Scientist: The target is a nuclear transport factor 2 family protein from Actinomycetes, with this sequence: MPTESVTGYRPTEEDLCSLAEWFEHYDNSSAAGDVPRTADLAVFPLNLVTDDSTGRAWCGQWDREQYLTTMGAVMGGDESDDESAEGTRFDSTRTPFFLSPSLAVVFSRSTMTVGGRTHQLDYADVLVRADGQWRFQTMLQPGWGDMLKGGDAG

The starting minibinder is this: MIKTAKYKLPDFFGKEKEISISYDSDKYSEEEVKKIFKEHKKAAAKSGLTSRQRMSILAIIEHLF

Modelled complex:
């Protein structure tokens, strides 16, 4: 299905460039492990929509402190530079759908390769723009429900 | 036949949890399952990954098979 046939709003070149530049900044900050900087790229409360292994979908919210704690714990583990020839790779494509100049839904298709095994990961985000700055408003992330123990997103 | 192997894995909050991996014992030995589990656990700790990439690896480990 072509992207332009999904919504009535046609994004300008500035709309597209601003979002692409913002994602580059987010990706670099996240890969550097700069959790406080990535928190500045979200609206709080930040919505998380996910599902679990029982097939139940649910929605929760993070405040800034919960975001920092969770992302900090994920980034705080031991790191390894030991790479096999097959390495861990991510190949990702983002397809934005603008509903207006300040509201976009971005679909991500990611192919993850680990040890010669390939996994297909699809997710989406709702992004809002205020004062020229994009921020995550909602993360639509399938499959995280079982790992979000404690249910503070509910 | 479908069997279940149990392993320990940190959750998104860094706390050790027990997970269950179901696999077809006609296709995989338990030793092969353990090796694949260890590869993915190690991959989630690889330097240079974004937080979302680490979470994505951790989240799929229970569904490897």
């Amino acid at each position: 299905m072509p992207t332009e046939s999904v919504t009535g709003y046609r994004p300008t070149e500035e709309d597209l460039c601003s979002l692409a530049e913002w994602f580059e900044h987010y990706d670099n900050s996240s890969a550097a492990g700069d959790v406080p900087r990535t928190a500045d790229l979200a609206v709080f409360p930040l919505n998380l929509v996910t599902d679990d292994s029982t097939g139940r979908a649910w929605c929760g919210q993070w405040d800034r402190e919960q975001y920092l704690t969770t992302m900090g714990a994920v980034m705080g583990g031991d790191e390894s530079d030991d790479e096999s020839a097959e390495g861990t790779r991510f190949d990702s494509t983002r397809t934005p759908f603008f509903l207006s100049p300040s509201l976009a839904v971005v679909f991500s298709r990611s192919t993850m390769t680990v040890g010669g095994r390939t996994h297909q990961l699809d997710y989406a985000d709702v992004l809002v723009r205020a004062d020229g700055q994009w921020r995550f408003q909602t993360m639509l992330q399938p499959g995280w429900g079982d790992m979000l123990k404690g249910g503070d997103a509910g | 036949m479908i069997k279940t192997a149990k392993y320990k894995l940190p959750d998104f909050f860094g706390k050790e949890k027990e997970i269950s991996i179901s696999y077809d014992s006609d296709k995989y030995s338990e030793e092969e399952v353990k090796k694949i589990f260890k590869e993915h656990k190690k991959a989630a700790a690889k330097s240079g990954l974004t937080s979302r990439q680490r979470m994505s690896i951790l989240a799929i480990i229970e569904h490897l098979f």

How does it sit?

Colleague: Its second helix lies against the target, with binder R52 salt-bridged to target D125, M55 among target M71, V74 and W144, and I57 and I60 against target M112. The first helix runs past target V114, R117 and H119, while a loop brings binder F12 and F13 to target L148. These structures and every change in binding are computed, and none is confirmed by measurement.

Scientist: What does L49N do, in the loop between the binder's helices?

Colleague: It is predicted to weaken binding. Leucine rests against target F90, whereas asparagine only grazes that ring and target S30. A polar amide is probably a poor partner for this aromatic surface.

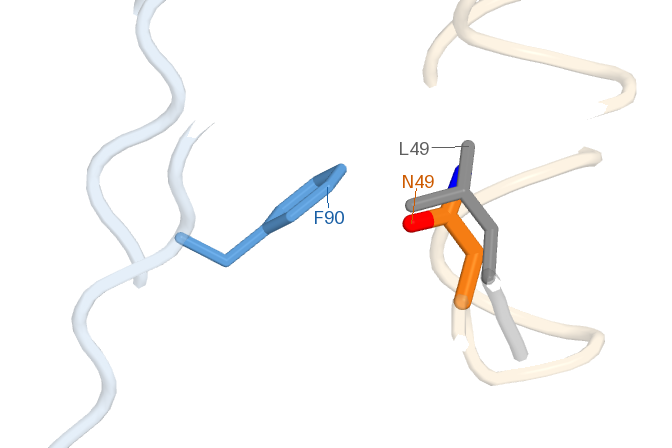
L49N beside target F90, with the old side chain gray, the new one orange and target residues blue. These views use one predicted model apiece and draw its polar contacts as dashes; the text follows the consensus of the predictions, so the two can differ.

Scientist: And K46R/Q53E?

Colleague: The pair is predicted to be harmless, with no clear gain, so the parent sequence stays. In the binder's loop, arginine lies against target T88 and hydrogen-bonds to its backbone, where lysine made only slight contact. In the second helix, glutamate meets target F90 as glutamine did.

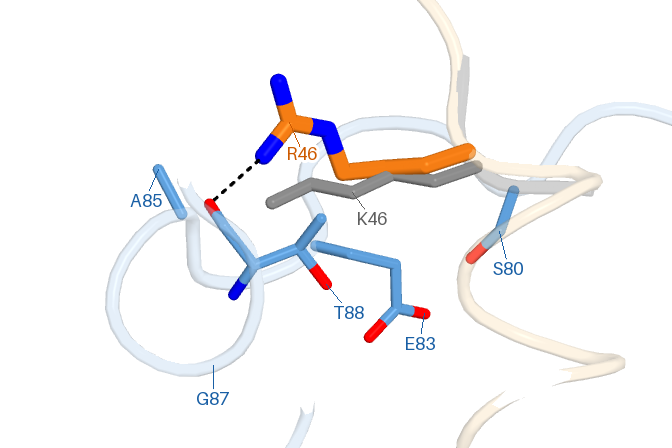
K46R with target S80, E83, A85, G87 and T88.

Scientist: What about D11L, in the binder's first strand?

Colleague: Predicted binding is weaker. Leucine makes fuller contact with target M147 than aspartate did, but binder F12 loses target W144, and F13 loses target T70 and L148. The local gain may come at the cost of displacing the adjoining loop.

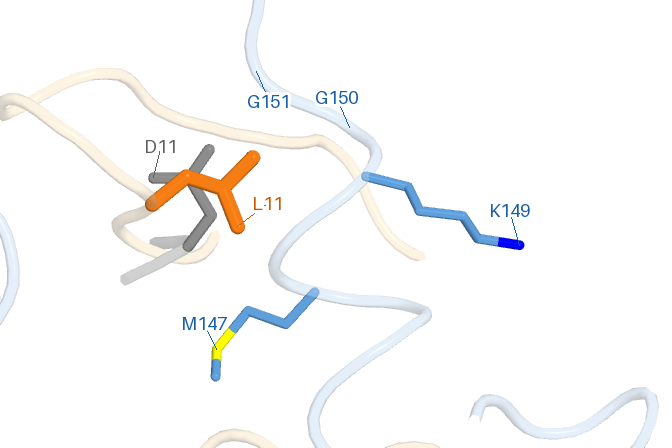
D11L with target M147, K149, G150 and G151.

Scientist: How does F12E/Y28V fare?

Colleague: This mutant is inferior by the score. Binder F12 nestles among target V74, W144, M147 and L148, and glutamate keeps only L148 while reaching T70. Binder position 28, also in a loop, loses a faint contact with target R117. Putting a charge on a hydrophobic patch is the likelier problem, though the mutations aren't separated.

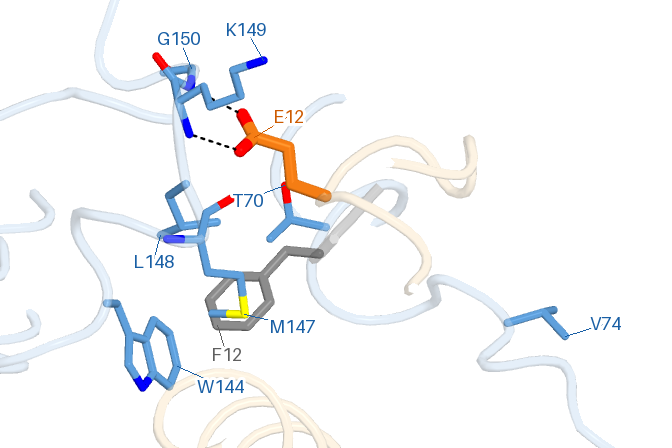
F12E with target residues including V74, W144, M147 and L148.

Scientist: What happens with S47R/R52S?

Colleague: Predicted binding is about the same, and the parent sequence is retained. Binder loop position 47 gives up hydrogen bonds to target S80 and D81. Serine at 52 still bonds to target Q141, but loses the D125 salt bridge and contact with Y123, M139 and W144. Binder P10 and F12 find new contacts that might compensate, but it is unclear why such losses cost so little.

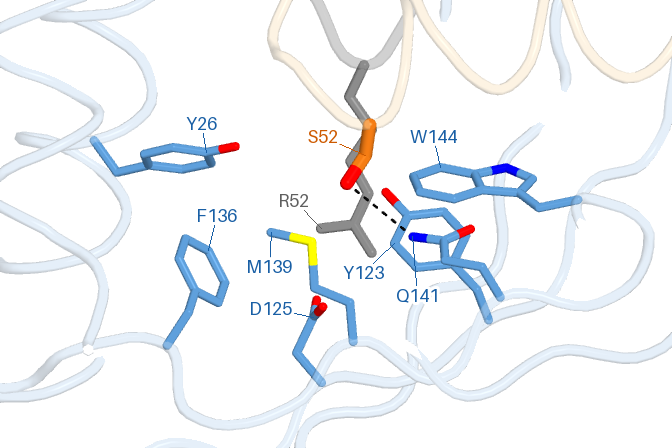
R52S with target residues including Y123, D125, Q141 and W144.

Scientist: And E39Q/R54K, one in each helix?

Colleague: Together they are predicted to strengthen binding, and both enter the parent sequence. Glutamine skims target V114 and G115 as glutamate did. Lysine keeps arginine's contacts with target V74 and M75 and its salt bridge to E79, so the contacts don't explain the gain. Removing a negative charge may suit this acidic target, but neither mutation can be credited alone.

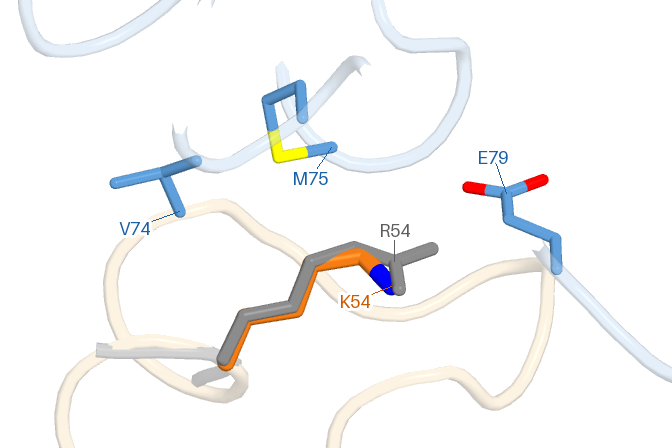
R54K with target V74, M75 and E79.

Scientist: What of I57L/A59K, both in the second helix?

Colleague: That mutant is expected to be a weaker binder. Leucine retains isoleucine's partners, target F90 and M112. Lysine presses against target G143, where alanine lightly touched G143, W144 and M147. The longer side chain or the altered branching may shift the helix, but the cause is unresolved.

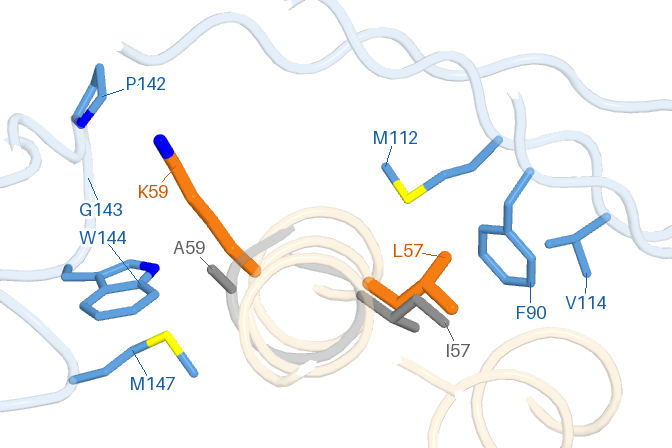
I57L/A59K with target residues including F90, M112, G143 and W144.

Scientist: How about L49A/R52Q?

Colleague: Predicted binding is much weaker. Alanine still reaches target F90, with less hydrophobic surface to offer. Glutamine hydrogen-bonds to target Y26 and D125 and stays against Y123 and M139, but loses Q141, W144 and the charge pairing with D125. Either mutation could contribute.

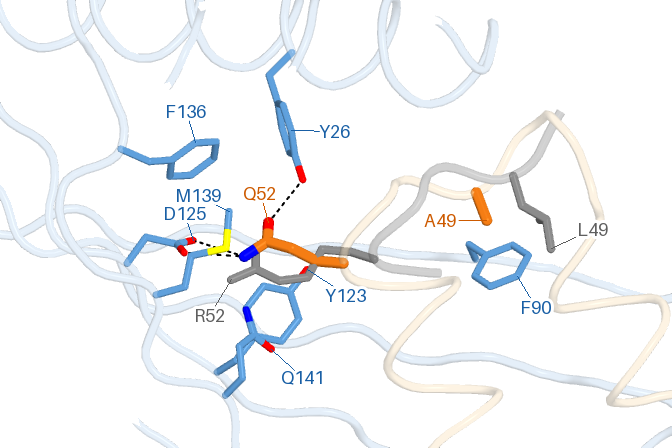
L49A/R52Q with target residues including Y26, F90, Y123 and D125.

Scientist: And I36Q/S56L?

Colleague: They are predicted to be very harmful. In the first helix, glutamine keeps isoleucine's contact with target R117 and adds a hydrogen bond to the backbone of G115. In the second, leucine fills space against target L121 and Y123, where serine made only light contacts. Yet binder K46, S47 and K54 lose polar links to target T88, D81 and E79, so the added bulk may unseat the binder.

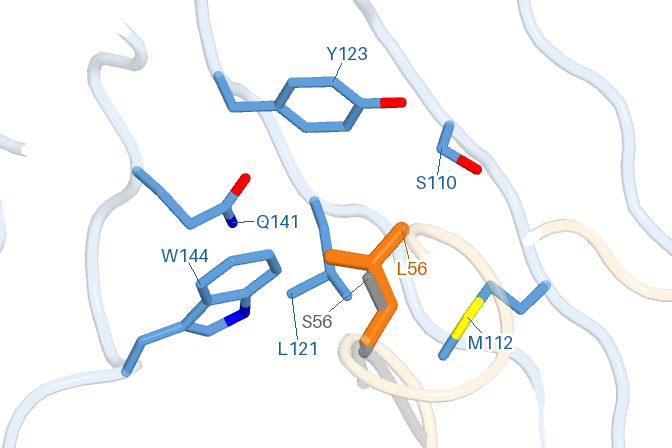
S56L with target residues including M112, L121 and Y123.

Scientist: What does F13N do in the binder's loop?

Colleague: It is superior by the score and joins the parent sequence. Phenylalanine lay against target T70, L148, G150 and G151, while asparagine merely brushes T70, A73 and K149. Binder D11 also settles against target M147. Perhaps a smaller, polar residue lets the loop sit more comfortably, although the contacts alone wouldn't suggest a gain.

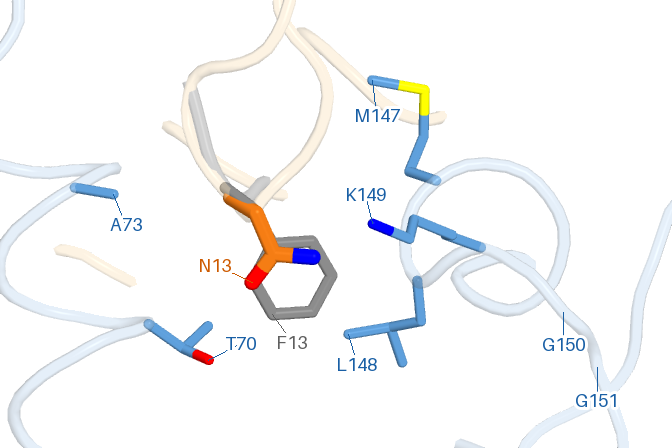
F13N with target residues including T70, A73, L148 and K149.

Scientist: What about I36P?

Colleague: It is predicted to weaken binding greatly. Proline touches target R117 just as isoleucine does, so the explanation probably lies in the binder's backbone. Proline lacks the amide hydrogen used in helical hydrogen bonding and may distort the first helix.

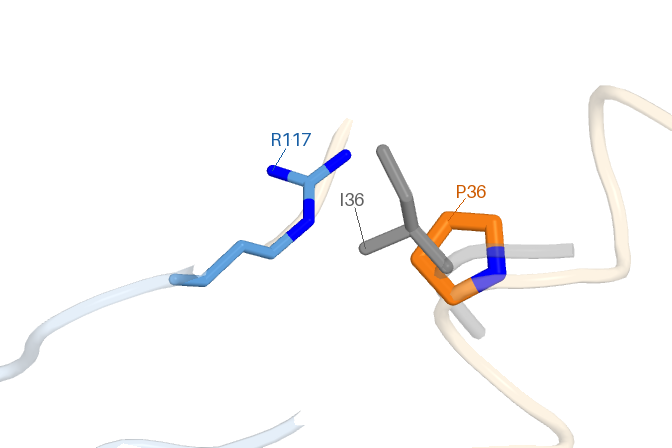
I36P beside target R117.

Scientist: And H40Y/L64M?

Colleague: This mutant is expected to be a stronger binder, and becomes the parent sequence. In the first helix, histidine touched target V114 and R117 and hydrogen-bonded to H119. Tyrosine keeps all that, adds a hydrogen bond to R117 and lies against H119. Near the binder's end, methionine loses the backbone bond from position 64 to target R117, while binder H63 gains a hydrogen bond to target D146. The larger ring with its hydroxyl is a plausible source of the gain, but isn't tested alone.

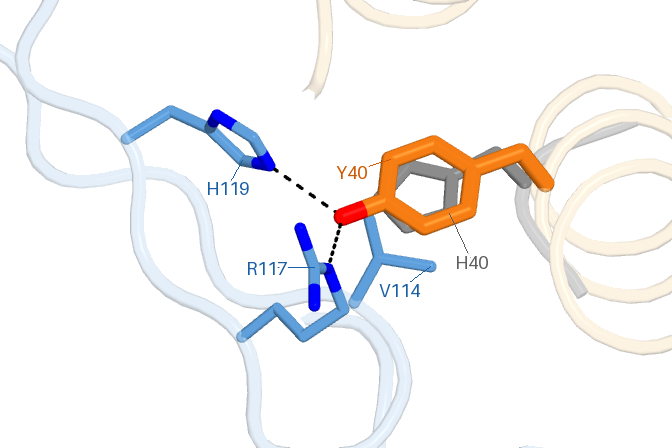
H40Y with target V114, R117 and H119.

Scientist: How does D11H fare?

Colleague: It is far inferior by the score. Aspartate now rests against target M147, whereas histidine moves to G151 and bonds to its backbone. Binder F12 loses target W144 and its backbone bond with M147. As with leucine here, replacing aspartate seems to pull the neighboring phenylalanine out of place.

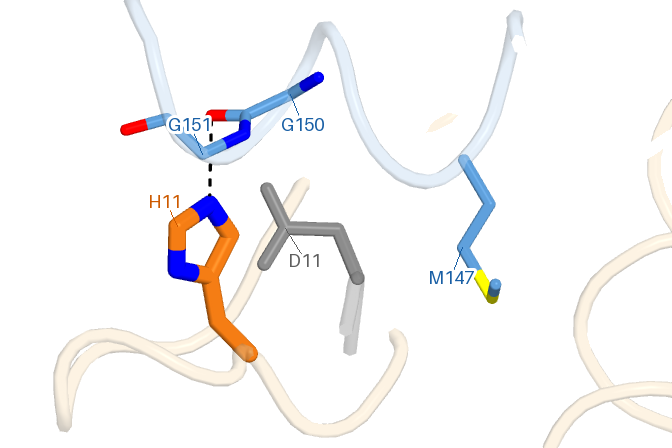
D11H with target M147, G150 and G151.

Scientist: What happens with F12Y/I60G?

Colleague: Predicted binding is far weaker. Tyrosine keeps target L148 and makes a backbone hydrogen bond to T70, but leaves V74, W144 and M147. Glycine removes the side chain that covered target M112 and H119, and may loosen the second helix. Both sites lose nonpolar contact, so the blame can't be assigned.

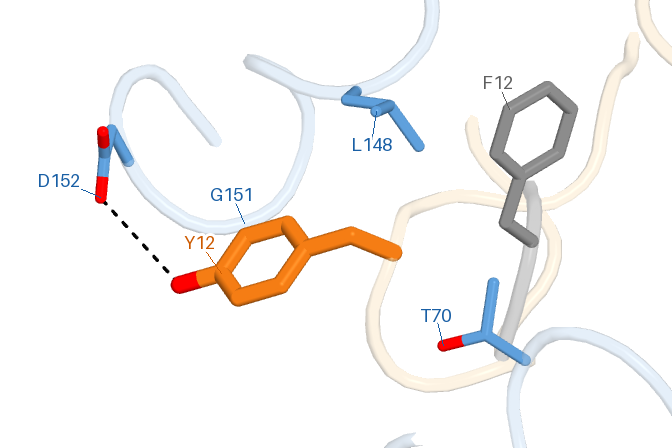
F12Y, with the old binder laid onto the new pose, near target T70, L148, G151 and D152.

Scientist: And R52Q/Q53E?

Colleague: The pair is predicted to weaken binding sharply. Glutamine again trades the salt bridge for hydrogen bonds to target Y26 and D125, losing Q141 and W144. Glutamate leaves target F90 to bond with S92 and S110. Q53E was tolerated alongside K46R, which casts suspicion on R52Q, though this pair also makes the helix more negative near target D125.

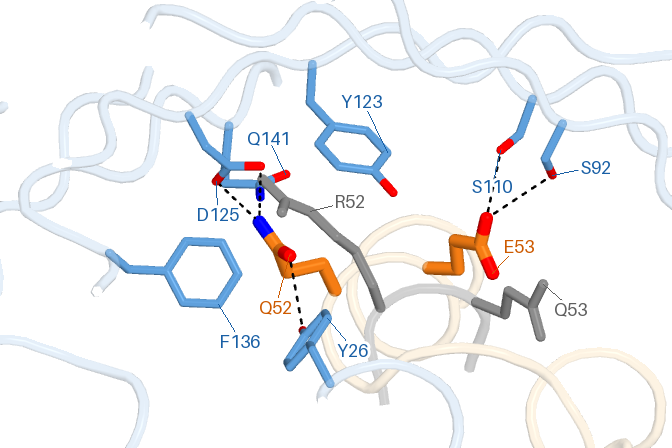
R52Q/Q53E with target residues including Y26, S92, S110 and D125.

Scientist: What about L9Y/M55K?

Colleague: That is predicted to be harmful. Tyrosine in the first strand leans on target M147 more than leucine did, while binder D11, F12 and K17 lose contacts with it. Lysine keeps methionine's contact with target M71 and W144, but leaves V74 and bonds to the backbone of T70. Crowding at M147 or a charge on the hydrophobic patch could be responsible.

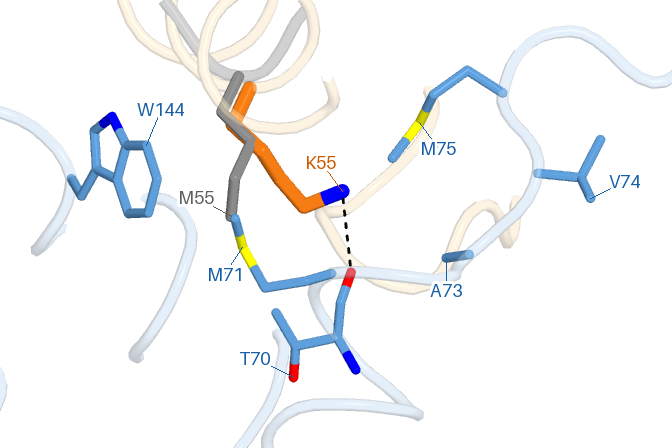
M55K with target residues including T70, M71, V74 and W144.

Scientist: And Q39S?

Colleague: Predicted binding is essentially unchanged, so glutamine stays. It only grazes target V114 and G115, and serine still grazes V114. This edge position appears to need no long side chain.

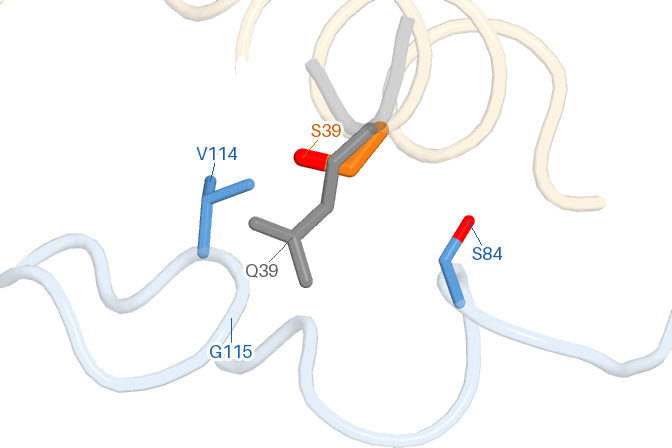
Q39S with target S84, V114 and G115.

Scientist: What does R52Y do?

Colleague: It is expected to give a weaker binder. Tyrosine lies against target Y123 and M139 and hydrogen-bonds to D125, but cannot form a salt bridge and loses Q141 and W144. This single mutation supports keeping arginine. Charge may not be the whole story, since the serine mutant held level without it, and that mutant kept the Q141 bond that tyrosine and glutamine lose.

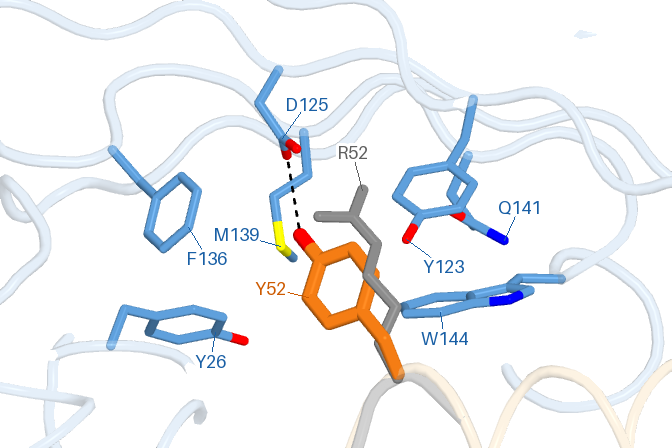
R52Y with target residues including Y123, D125, M139 and Q141.

Scientist: How about L58E, in the second helix?

Colleague: Predicted binding is much weaker. Leucine only just reaches target M147, and glutamate has no lasting target contact. Binder F12, however, loses target W144 and its backbone bond with M147. Leucine may support that loop from within the binder, a job poorly suited to a charged side chain.

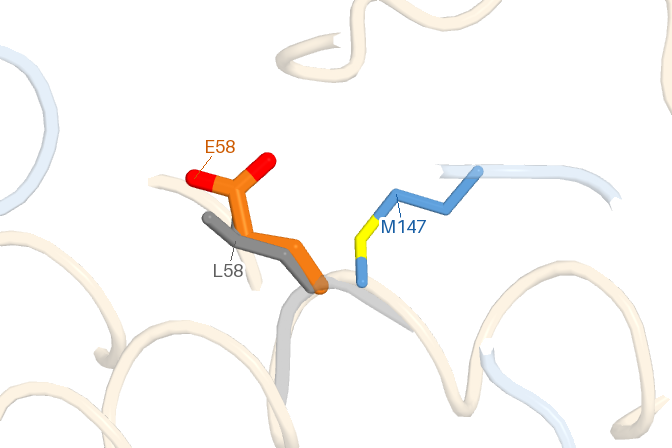
L58E near target M147.

Scientist: Which design comes out best overall?

Colleague: The one carrying F13N/E39Q/H40Y/R54K/L64M, whose predicted binding is far stronger than the starting design's: MIKTAKYKLPDFNGKEKEISISYDSDKYSEEEVKKIFKQYKKAAAKSGLTSRQKMSILAIIEHMF

Its interface is confidently predicted. In this model, binder N13 hydrogen-bonds to target T70 and the backbone of L148, and binder K54 stays against target V74 and M75 without the E79 salt bridge.

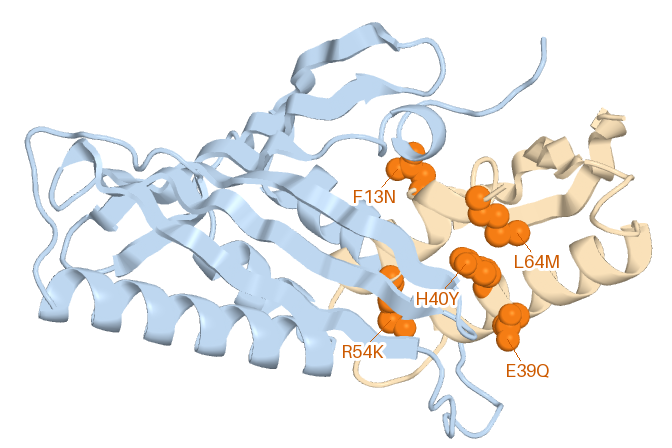
The final complex, with the target pale blue, the binder pale orange and side chains that differ from the start as orange spheres.

Scientist: So what does this target want from a binder?

Colleague: The predictions favor hydrophobic side chains on its hydrophobic patches: binder F12 and M55 around target V74 and W144, L49 and I57 at target F90, and I60 at target M112. Arginine is the best-supported choice at binder 52, pairing with target D125 and bonding to Q141. Tyrosine at binder 40, introduced with M64, offers both a ring and hydrogen bonding to target R117 and H119.

Around these, they favor keeping binder D11 and L58, which seem to hold F12 in place, with a small polar residue at 13, lysine at 54 and a neutral polar one at 39. They argue against proline at 36 and polar replacements at 49 or 58. Less certainly, since those mutations come in pairs, they disfavor charge at 12 or 55, bulk at 56 or 59, and glycine at 60. An added contact is no advantage in these models if it displaces the ones already carrying the interface.